The binder covers a mostly helical surface of a TIGR02444 family protein from Rhodospirillales. A hydrophobic patch of leucines, alanines and aromatic side chains is bordered by a cluster of arginines, a lysine-bearing stretch and some exposed glutamates.

Target sequence: MTRLDPGAFWEFSLAYYSRERVAAACLSLQNRRGADVNILLFCCWLATMGWKVERDGLHAAIATVEAWRRDVLEPLRGARRTVADQFPELAKSDRQSIKHGMLSVELECERVAQEKIALGATGVVAVEDGSTPLQLASAALETYLDLVVGTPDEQDAEDLKALLEPL

Starting binder, an 86-residue minibinder: SKKEISDKEKKALKEALKKLIDLIAKDESYEDLYDFLSDFYENEIDSVKSEEDLLEFIYKLLYFARDNDENYEEIVQKLIKELYKI

Here is the predicted structure of the unmutated complex.
């Protein structure tokens, strides 16, 4: 059985997300389709390792992180935005200090979300049939979009192309 | 295993950040980005010692841009391009 290392996934994500157009593509898929950026990055990471995941394995990864995202991450983001927007009486230094601290905690929680995805995914197997990283990532991302969207449109295809470009 | 950044690279990082901070300083639509970058420049930039530290900073910046405004993304990508020249 393939053993997934959450630390390697996080290190991959730091480097990959910084590549031109990758963050914008992830944001577009998140905002338009509700895609989880961490799952998008996971699909790319598995492909660079020569691993594949099937539909059921992706579904398990999504399910494992769902409560963490809904009950921890999203409320934290909401609180940070509320501090930014709805308390004009706060001293600027207090607002900045609080927002900075919340952002740092949010990033720790994003790393935990990646740990949950990596440890929760099932059916990840090494591929030795000559599939390229591009082919593996394309297949996983198309499977993920089918789970989230069903029928992708032209903008979804453009975003996938941009997300895959560093491969 | 982590490659350290040189003094020349750190000077270039500081110059790129100051340039961006000055660019947005008078535009209230960037107040939150200005505050984030200014705090990093004043308080955290000297702790950036390795390429991994730099990538973590870039990730924080992109995460910040993801949650605040599409206008920030263009400016953030401009900074990232400058940093990759280092």
């Amino acid at each position: 059985m393939t053993r997934l290392d959450p630390g390697a996934f996080w290190e991959f994500s730091l480097a990959y997300y910084s590549r031109e157009r990758v963050a914008a593509a992830c944001l577009s898929l998140q905002n338009r389709r509700g895609a989880d950026v961490n799952i998008l990055l996971f699909c790319c990471w598995l492909a660079t390792m020569g691993w594949k995941v099937e539909r059921d394995g992706l579904h398990a990864a999504i399910a494992t992180v769902e409560a963490w995202r809904r009950d921890v991450l999203e409320p934290l983001r909401g609180a940070r935005r509320t501090v930014a927007d709805q308390f004009p009486e706060l001293a600027k230094s207090d607002r900045q200090s609080i927002k900075h601290g919340m952002l740092s905690v949010e990033l720790e929680c994003e790393r935990v979300a990646q740990e949950k995805i990596a440890l929760g995914a099932t059916g990840v197997v090494a591929v030795e049939d000559g599939s390229t990283p591009l082919q593996l990532a394309s297949a996983a991302l198309e499977t993920y979009l089918d789970l989230v969207v069903g029928t992708p449109d032209e903008q979804d295809a453009e975003d996938l192309k941009a997300l895959l470009e560093p491969l | 295993s982590k490659k350290e950044i040189s003094d020349k690279e750190k000077k270039a990082l500081k110059e790129a950040l100051k340039k961006l901070i000055d660019l947005i300083a008078k535009d209230e639509s960037y107040e939150d980005l200005y505050d984030f970058l200014s705090d990093f420049y004043e308080n955290e930039i000297d702790s950036v010692k390795s390429e991994e530290d730099l990538l973590e900073f870039i990730y924080k910046l992109l995460y910040f841009a993801r949650d605040n405004d599409e206008n920030y993304e263009e400016i953030v990508q401009k900074l990232i391009k400058e940093l990759y020249k280092i």

Binder helix 3 supplies much of the interface. Its Tyr59, Leu62 and Tyr63 lie on the hydrophobic patch, while Asp67 meets target Arg77, Arg80 and Arg81. Helix 2 presents acidic side chains to target Lys92 and Lys99, and helix 4 reaches target Ser18, Glu20 and Ala24. All structures and outcomes here are computed rather than measured, with each effect coming from a comparison of predicted interfaces. Substitutions always refer to the binder, and each design is made from and compared with the current lead, initially the starting sequence.

The first design combines Y59Q and K81Y. Binder Tyr59 rests against target Trp10, Leu14, Tyr17 and Leu107, and binder Lys81 forms a salt bridge with target Glu20. The pair is predicted to impair binding severely. The binder can no longer be placed reliably, so its new contacts are unknown. Glutamine is probably a poor replacement for a ring in such hydrophobic surroundings, although removing the lysine's charge may also matter.

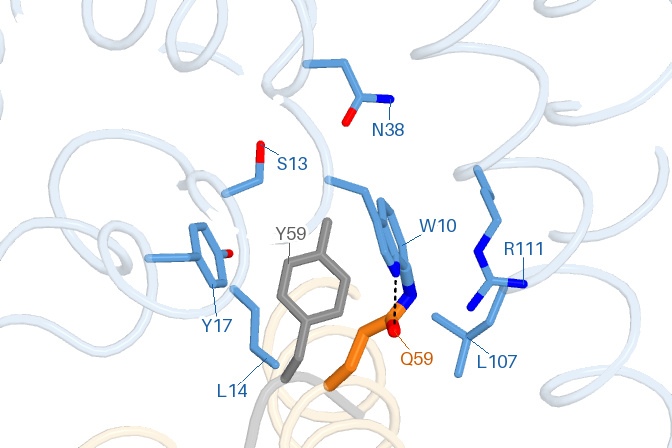
Y59Q beside target Trp10, Leu14, Tyr17 and Leu107, with the old side chain in gray, the new one in orange and target residues in blue. Only one of the repeated predictions is pictured each time, with dashes for its possible hydrogen bonds; the description keeps to bonds found in a majority of the models.

Y84S shortens a helix 4 tyrosine that hydrogen-bonds to target Ser18. Predicted binding is essentially unchanged, and the substitution is not kept. Ser84 makes no lasting contact with the target, which suggests that the tyrosine's hydrogen bond contributes little.

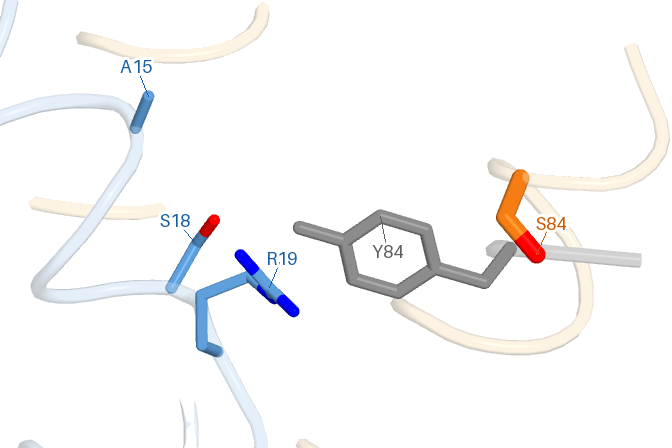
Y84S near target Ala15, Ser18 and Arg19.

S50T alters a loop residue with no stable target contact, while R66I replaces an arginine that touches target Leu27 and Val37, pairs with Glu110 and sits close to Arg77. This design is predicted to bind about as well as the current lead, which stays. Ile66 settles against target Ala23, Ala24 and Leu27. Nonpolar contact and less repulsion from target Arg77 may offset the lost salt bridge.

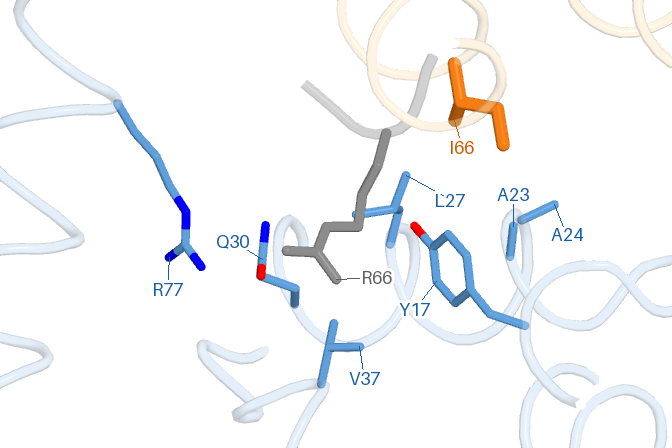
R66I among target Ala23, Ala24, Leu27, Val37 and Arg77.

E52R reverses the charge of a helix 3 glutamate lying near target Glu11. It is predicted to improve binding, and the design becomes the current lead. Arg52 lies against target Glu11 and forms a salt bridge with it, so the gain most likely comes from turning a repulsion into an attraction.

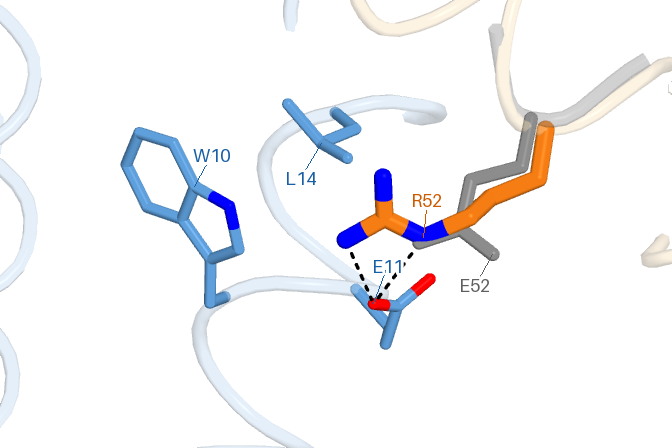
E52R next to target Trp10, Glu11 and Leu14.

D35N and E56D come together. Binder Asp35 has a salt bridge to target Lys92 and a hydrogen bond to Gln96, whereas binder Glu56 only grazes target Leu14. The design is predicted to bind much more weakly. Asn35 still touches target Gln96 but loses both polar interactions, and Asp56 remains marginal. Neutralizing position 35 is the likelier cause, though it is not tested alone.

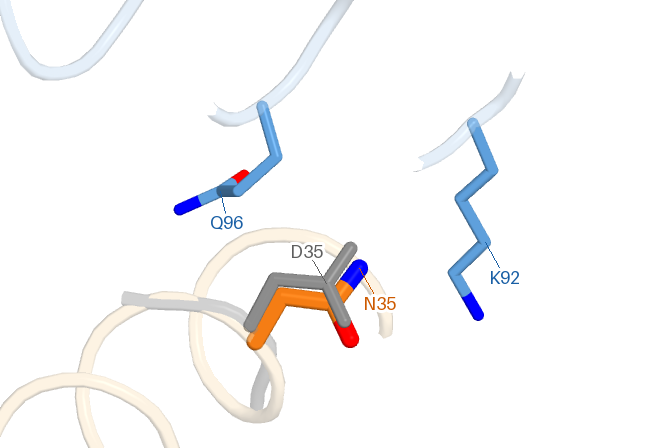
D35N facing target Lys92 and Gln96.

The next design carries K60W and Y63N. Binder Lys60 lies along target Leu103 and Leu107, and binder Tyr63 touches the same leucines while hydrogen-bonding to target Arg77, Glu106 and Glu110. Far weaker binding is predicted. Trp60 reaches target His100 and Leu103, but Asn63 merely brushes target Tyr17. Asparagine seems too short to supply the tyrosine's mix of packing and hydrogen bonds, and the bulky tryptophan may carry its own cost.

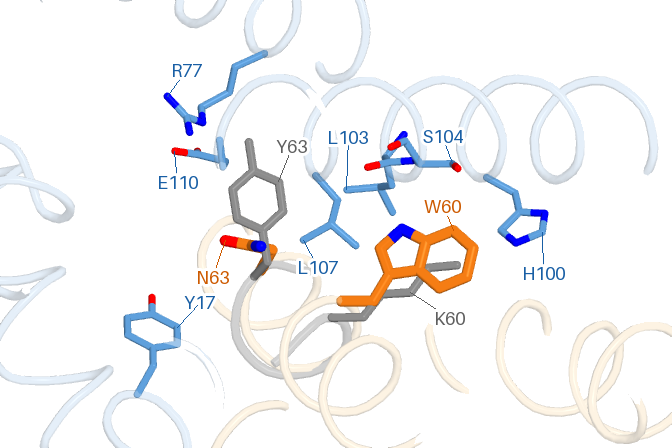
Y63N and K60W with target Tyr17, Arg77, His100, Leu103, Leu107 and Glu110.

L62V trims a leucine that contacts target Tyr17 and Ala23, and D67E lengthens the aspartate paired with target Arg77, Arg80 and Arg81. Together they are predicted to impair binding. Val62 keeps the same neighbours, while Glu67 retains salt bridges to target Arg77 and Arg81 but not Arg80. Binder Lys81 also parts from target Glu20. Either looser packing by valine or the altered charge pairing could be responsible.

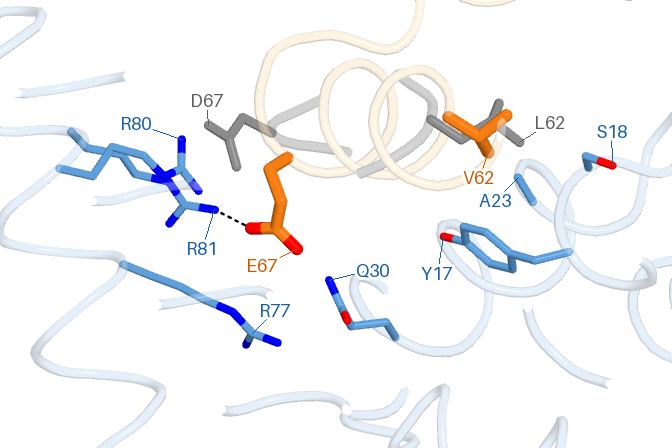
D67E and L62V with target Tyr17, Ala23, Arg77, Arg80 and Arg81.

D39L changes a residue in faint contact with target His100, and K60P replaces the lysine lying on target Leu103 and Leu107. These substitutions are predicted to impair binding greatly, and no reliable arrangement of the complex emerges. Proline lacks the backbone NH needed for helical hydrogen bonding, so a distortion of helix 3 is a plausible explanation.

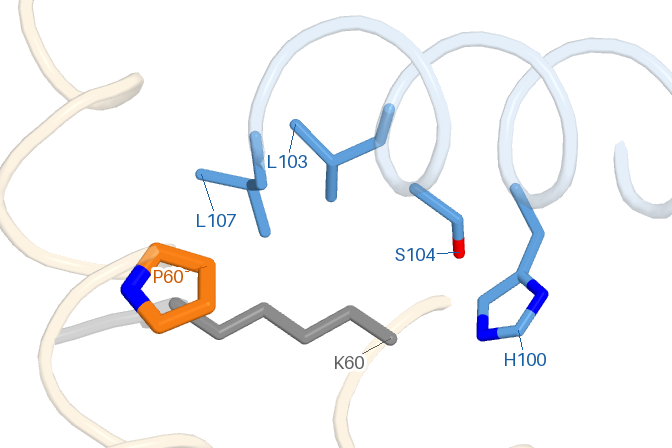
K60P near target His100, Leu103, Ser104 and Leu107.

Y59I with K81Y revisits the tyrosine set against target Trp10, Leu14, Tyr17 and Leu107, and the lysine paired with target Glu20. The design is predicted to bind far more weakly, and its position on the target is uncertain. Hydrophobicity alone may not replace the ring's shape and reach. However, K81Y accompanies both this substitution and Y59Q, so it could contribute to both losses.

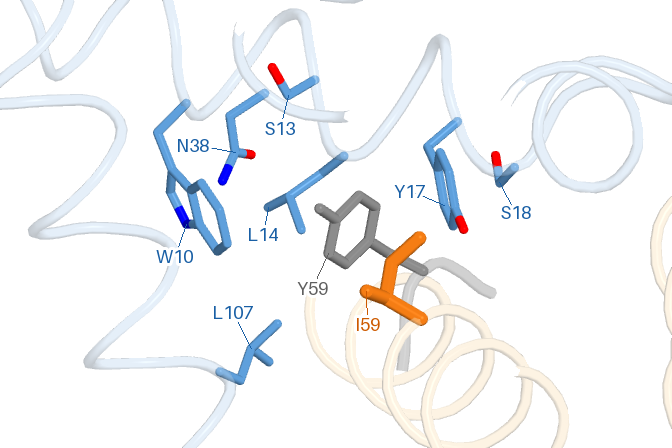
Y59I among target Trp10, Leu14, Tyr17 and Leu107.

D67E now appears with Y84R. In the current lead, Asp67 engages the target's arginine cluster and Tyr84 touches and hydrogen-bonds to target Ser18. This design is predicted to bind more tightly, and both substitutions are carried forward. Arg84 hydrogen-bonds to the backbone of target Ser18 and lies against Glu20. Glu67 packs and pairs with target Arg77, keeping a backbone hydrogen bond to Arg81, while binder Arg66 and Asn68 gain hydrogen bonds to target Tyr17 and Arg80, respectively. Given the earlier result with D67E, a positive charge near target Glu20 is an appealing explanation, but neither substitution is isolated.

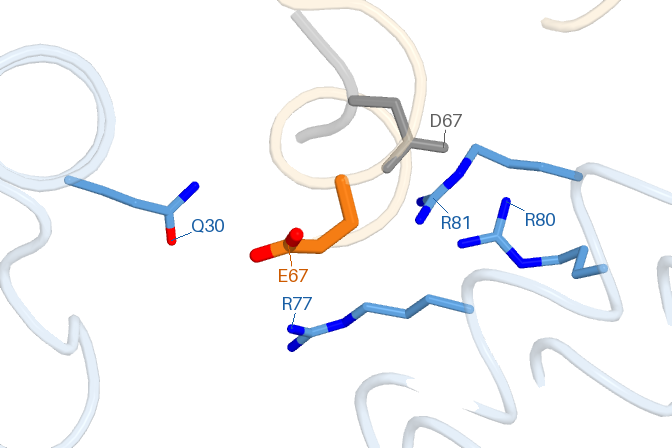
D67E beside target Gln30, Arg77, Arg80 and Arg81.

E67V puts a small nonpolar side chain in place of the glutamate paired with target Arg77. The prediction is weaker binding. Val67 touches target Arg77 and Arg80 and preserves the backbone hydrogen bond to Arg81, but it cannot form a salt bridge. Packing apparently does not make up for a negative charge among these arginines.

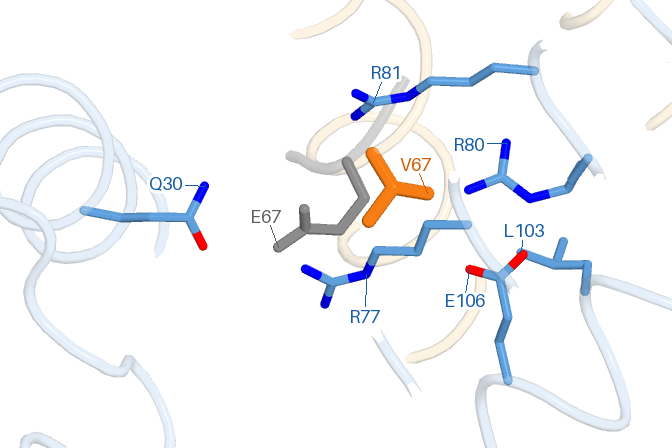
E67V with target Arg77, Arg80 and Arg81.

R52N exchanges the arginine that pairs with target Glu11 for a shorter, neutral residue. On its own, it is predicted to impair binding sharply. Asn52 scarcely reaches target Glu11 and Leu14, and hydrogen bonds from binder Asp35 and Arg66 also disappear. Together with E52R, this suggests that the salt bridge itself is valuable, beyond simply relieving repulsion.

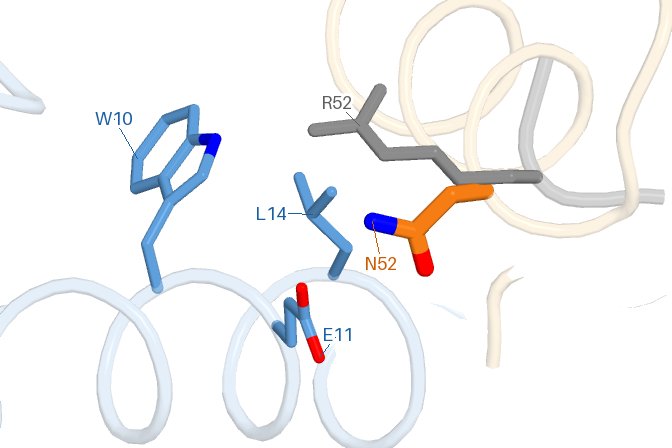
R52N near target Trp10, Glu11 and Leu14.

On helix 2, D32E and D39Y replace an aspartate paired with target Lys99 and another that now hydrogen-bonds to target His100. The combination is predicted to improve binding and becomes the current lead. Glu32 keeps the salt bridge and also reaches target Ala84, while Tyr39 lies against target Gln96 and His100. The larger side chains probably cover more surface without giving up the charge pair, though their separate shares are unknown.

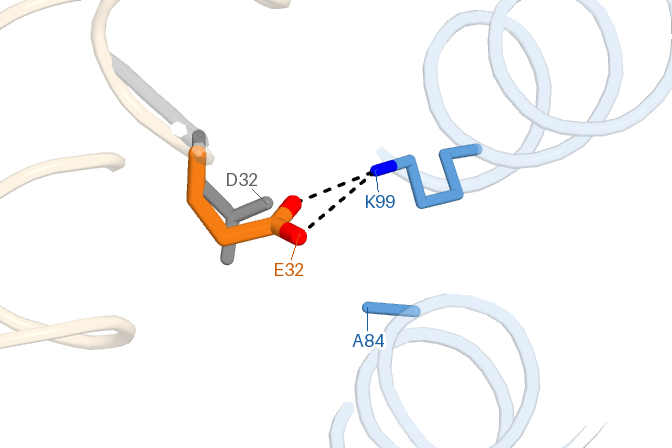
D32E beside target Ala84 and Lys99.

Y59W enlarges the ring that meets target Trp10, Leu14, Tyr17 and Leu107, and F64D replaces a phenylalanine resting on target Leu103. The design is predicted to bind more weakly. Trp59 keeps the tyrosine's neighbours and adds target Ser13 and Leu41, and Asp64 pairs with target Lys99. However, position 64 leaves target Leu103, and binder Tyr63 loses its hydrogen bond to target Glu106 and its contact with Leu107. The new contacts may come at the expense of a better existing fit.

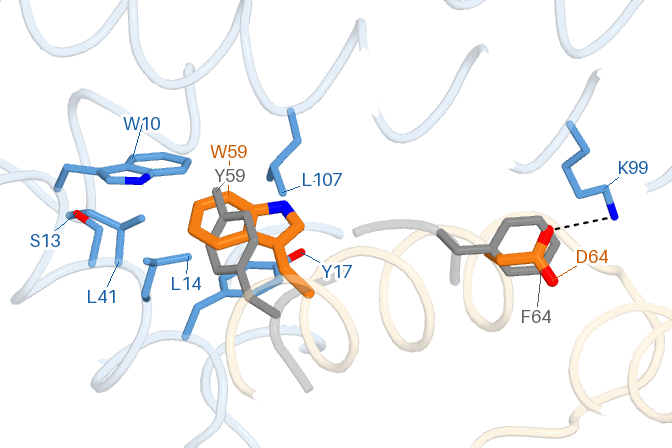
Y59W and F64D with target Trp10, Leu14, Tyr17, Leu41, Lys99 and Leu107.

L55F alters a leucine touching target Ala15, and R84I replaces the arginine that reaches target Glu20 and the Ser18 backbone. The pair is predicted to impair binding. Phe55 shifts to target Leu14 and Ser18, while Ile84 touches Ser18 without the hydrogen bond or the Glu20 contact. Losing the arginine's interactions may explain this, although the phenylalanine could also fit less well.

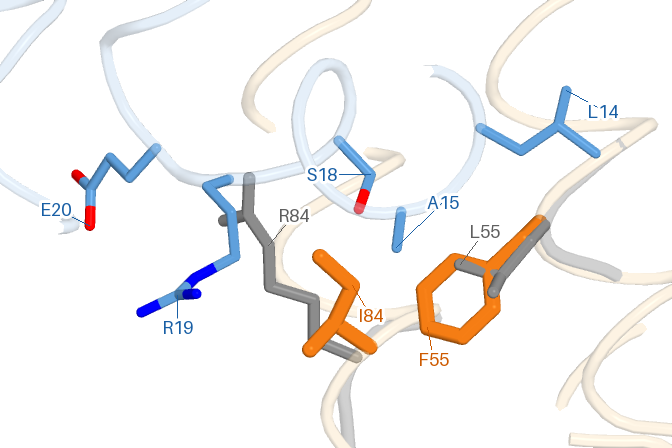
L55F and R84I near target Leu14, Ala15, Ser18 and Glu20.

E70L and R84M both fall on helix 4. Binder Glu70 touches target Leu27 and hydrogen-bonds to Asn31, and binder Arg84 engages target Ser18 and Glu20. This design is predicted to bind more weakly than the current lead. Leu70 finds no stable partner, and Met84 only skims target Ser18. The nonpolar side chains seem to give up hydrogen bonds without gaining useful packing.

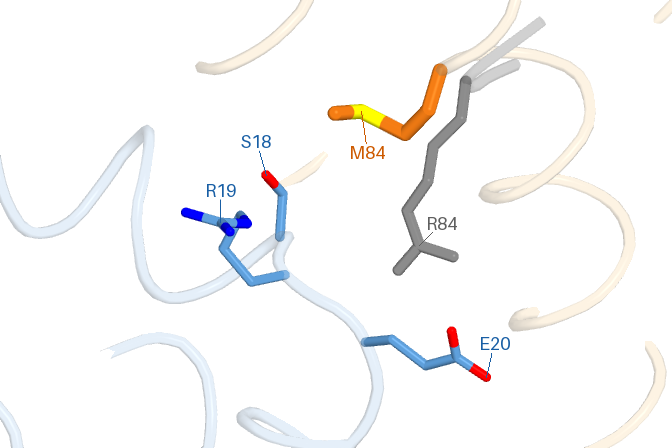
R84M next to target Ser18, Arg19 and Glu20.

The best design overall carries D32E, D39Y, E52R, D67E and Y84R. It is predicted to bind much more tightly than the starting binder, and its interface is modelled with confidence.

Final sequence: SKKEISDKEKKALKEALKKLIDLIAKDESYEELYDFLSYFYENEIDSVKSERDLLEFIYKLLYFARENDENYEEIVQKLIKELRKI

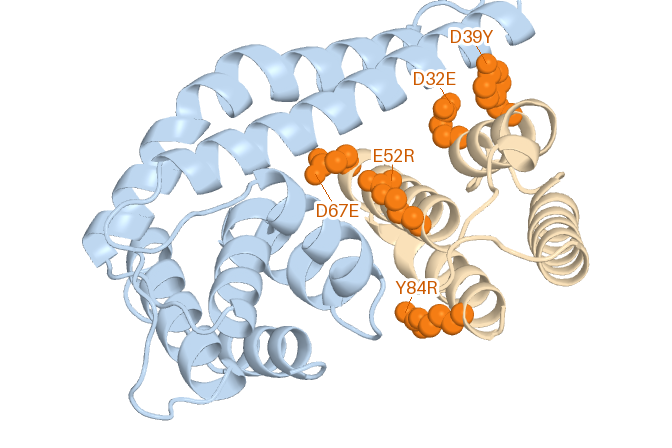
The whole final complex, with the target in pale blue, the binder in pale orange and the side chains that differ from the start as orange spheres.

The predictions favor a binder whose intact helix 3 lays Tyr59, Leu62, Tyr63 and Phe64 across the hydrophobic patch around target Leu14, Tyr17, Leu103 and Leu107, with Tyr63 also making hydrogen bonds. Around this core they favor complementary charges. The clearest cases, supported by single substitutions, are arginine at binder position 52 for target Glu11 and an acid at 67 for the arginine cluster. Paired substitutions point to acids at binder positions 32 and 35 for target Lys99 and Lys92, tyrosine at 39 against target Gln96 and His100, and arginine at 84 beside target Ser18 and Glu20.

The predictions disfavor neutral replacements at binder positions 52 and 67, and probably at 35. With less certainty, because these changes come in pairs, they also argue against proline in helix 3, smaller side chains in place of the central aromatics, and nonpolar residues at binder positions 70 and 84.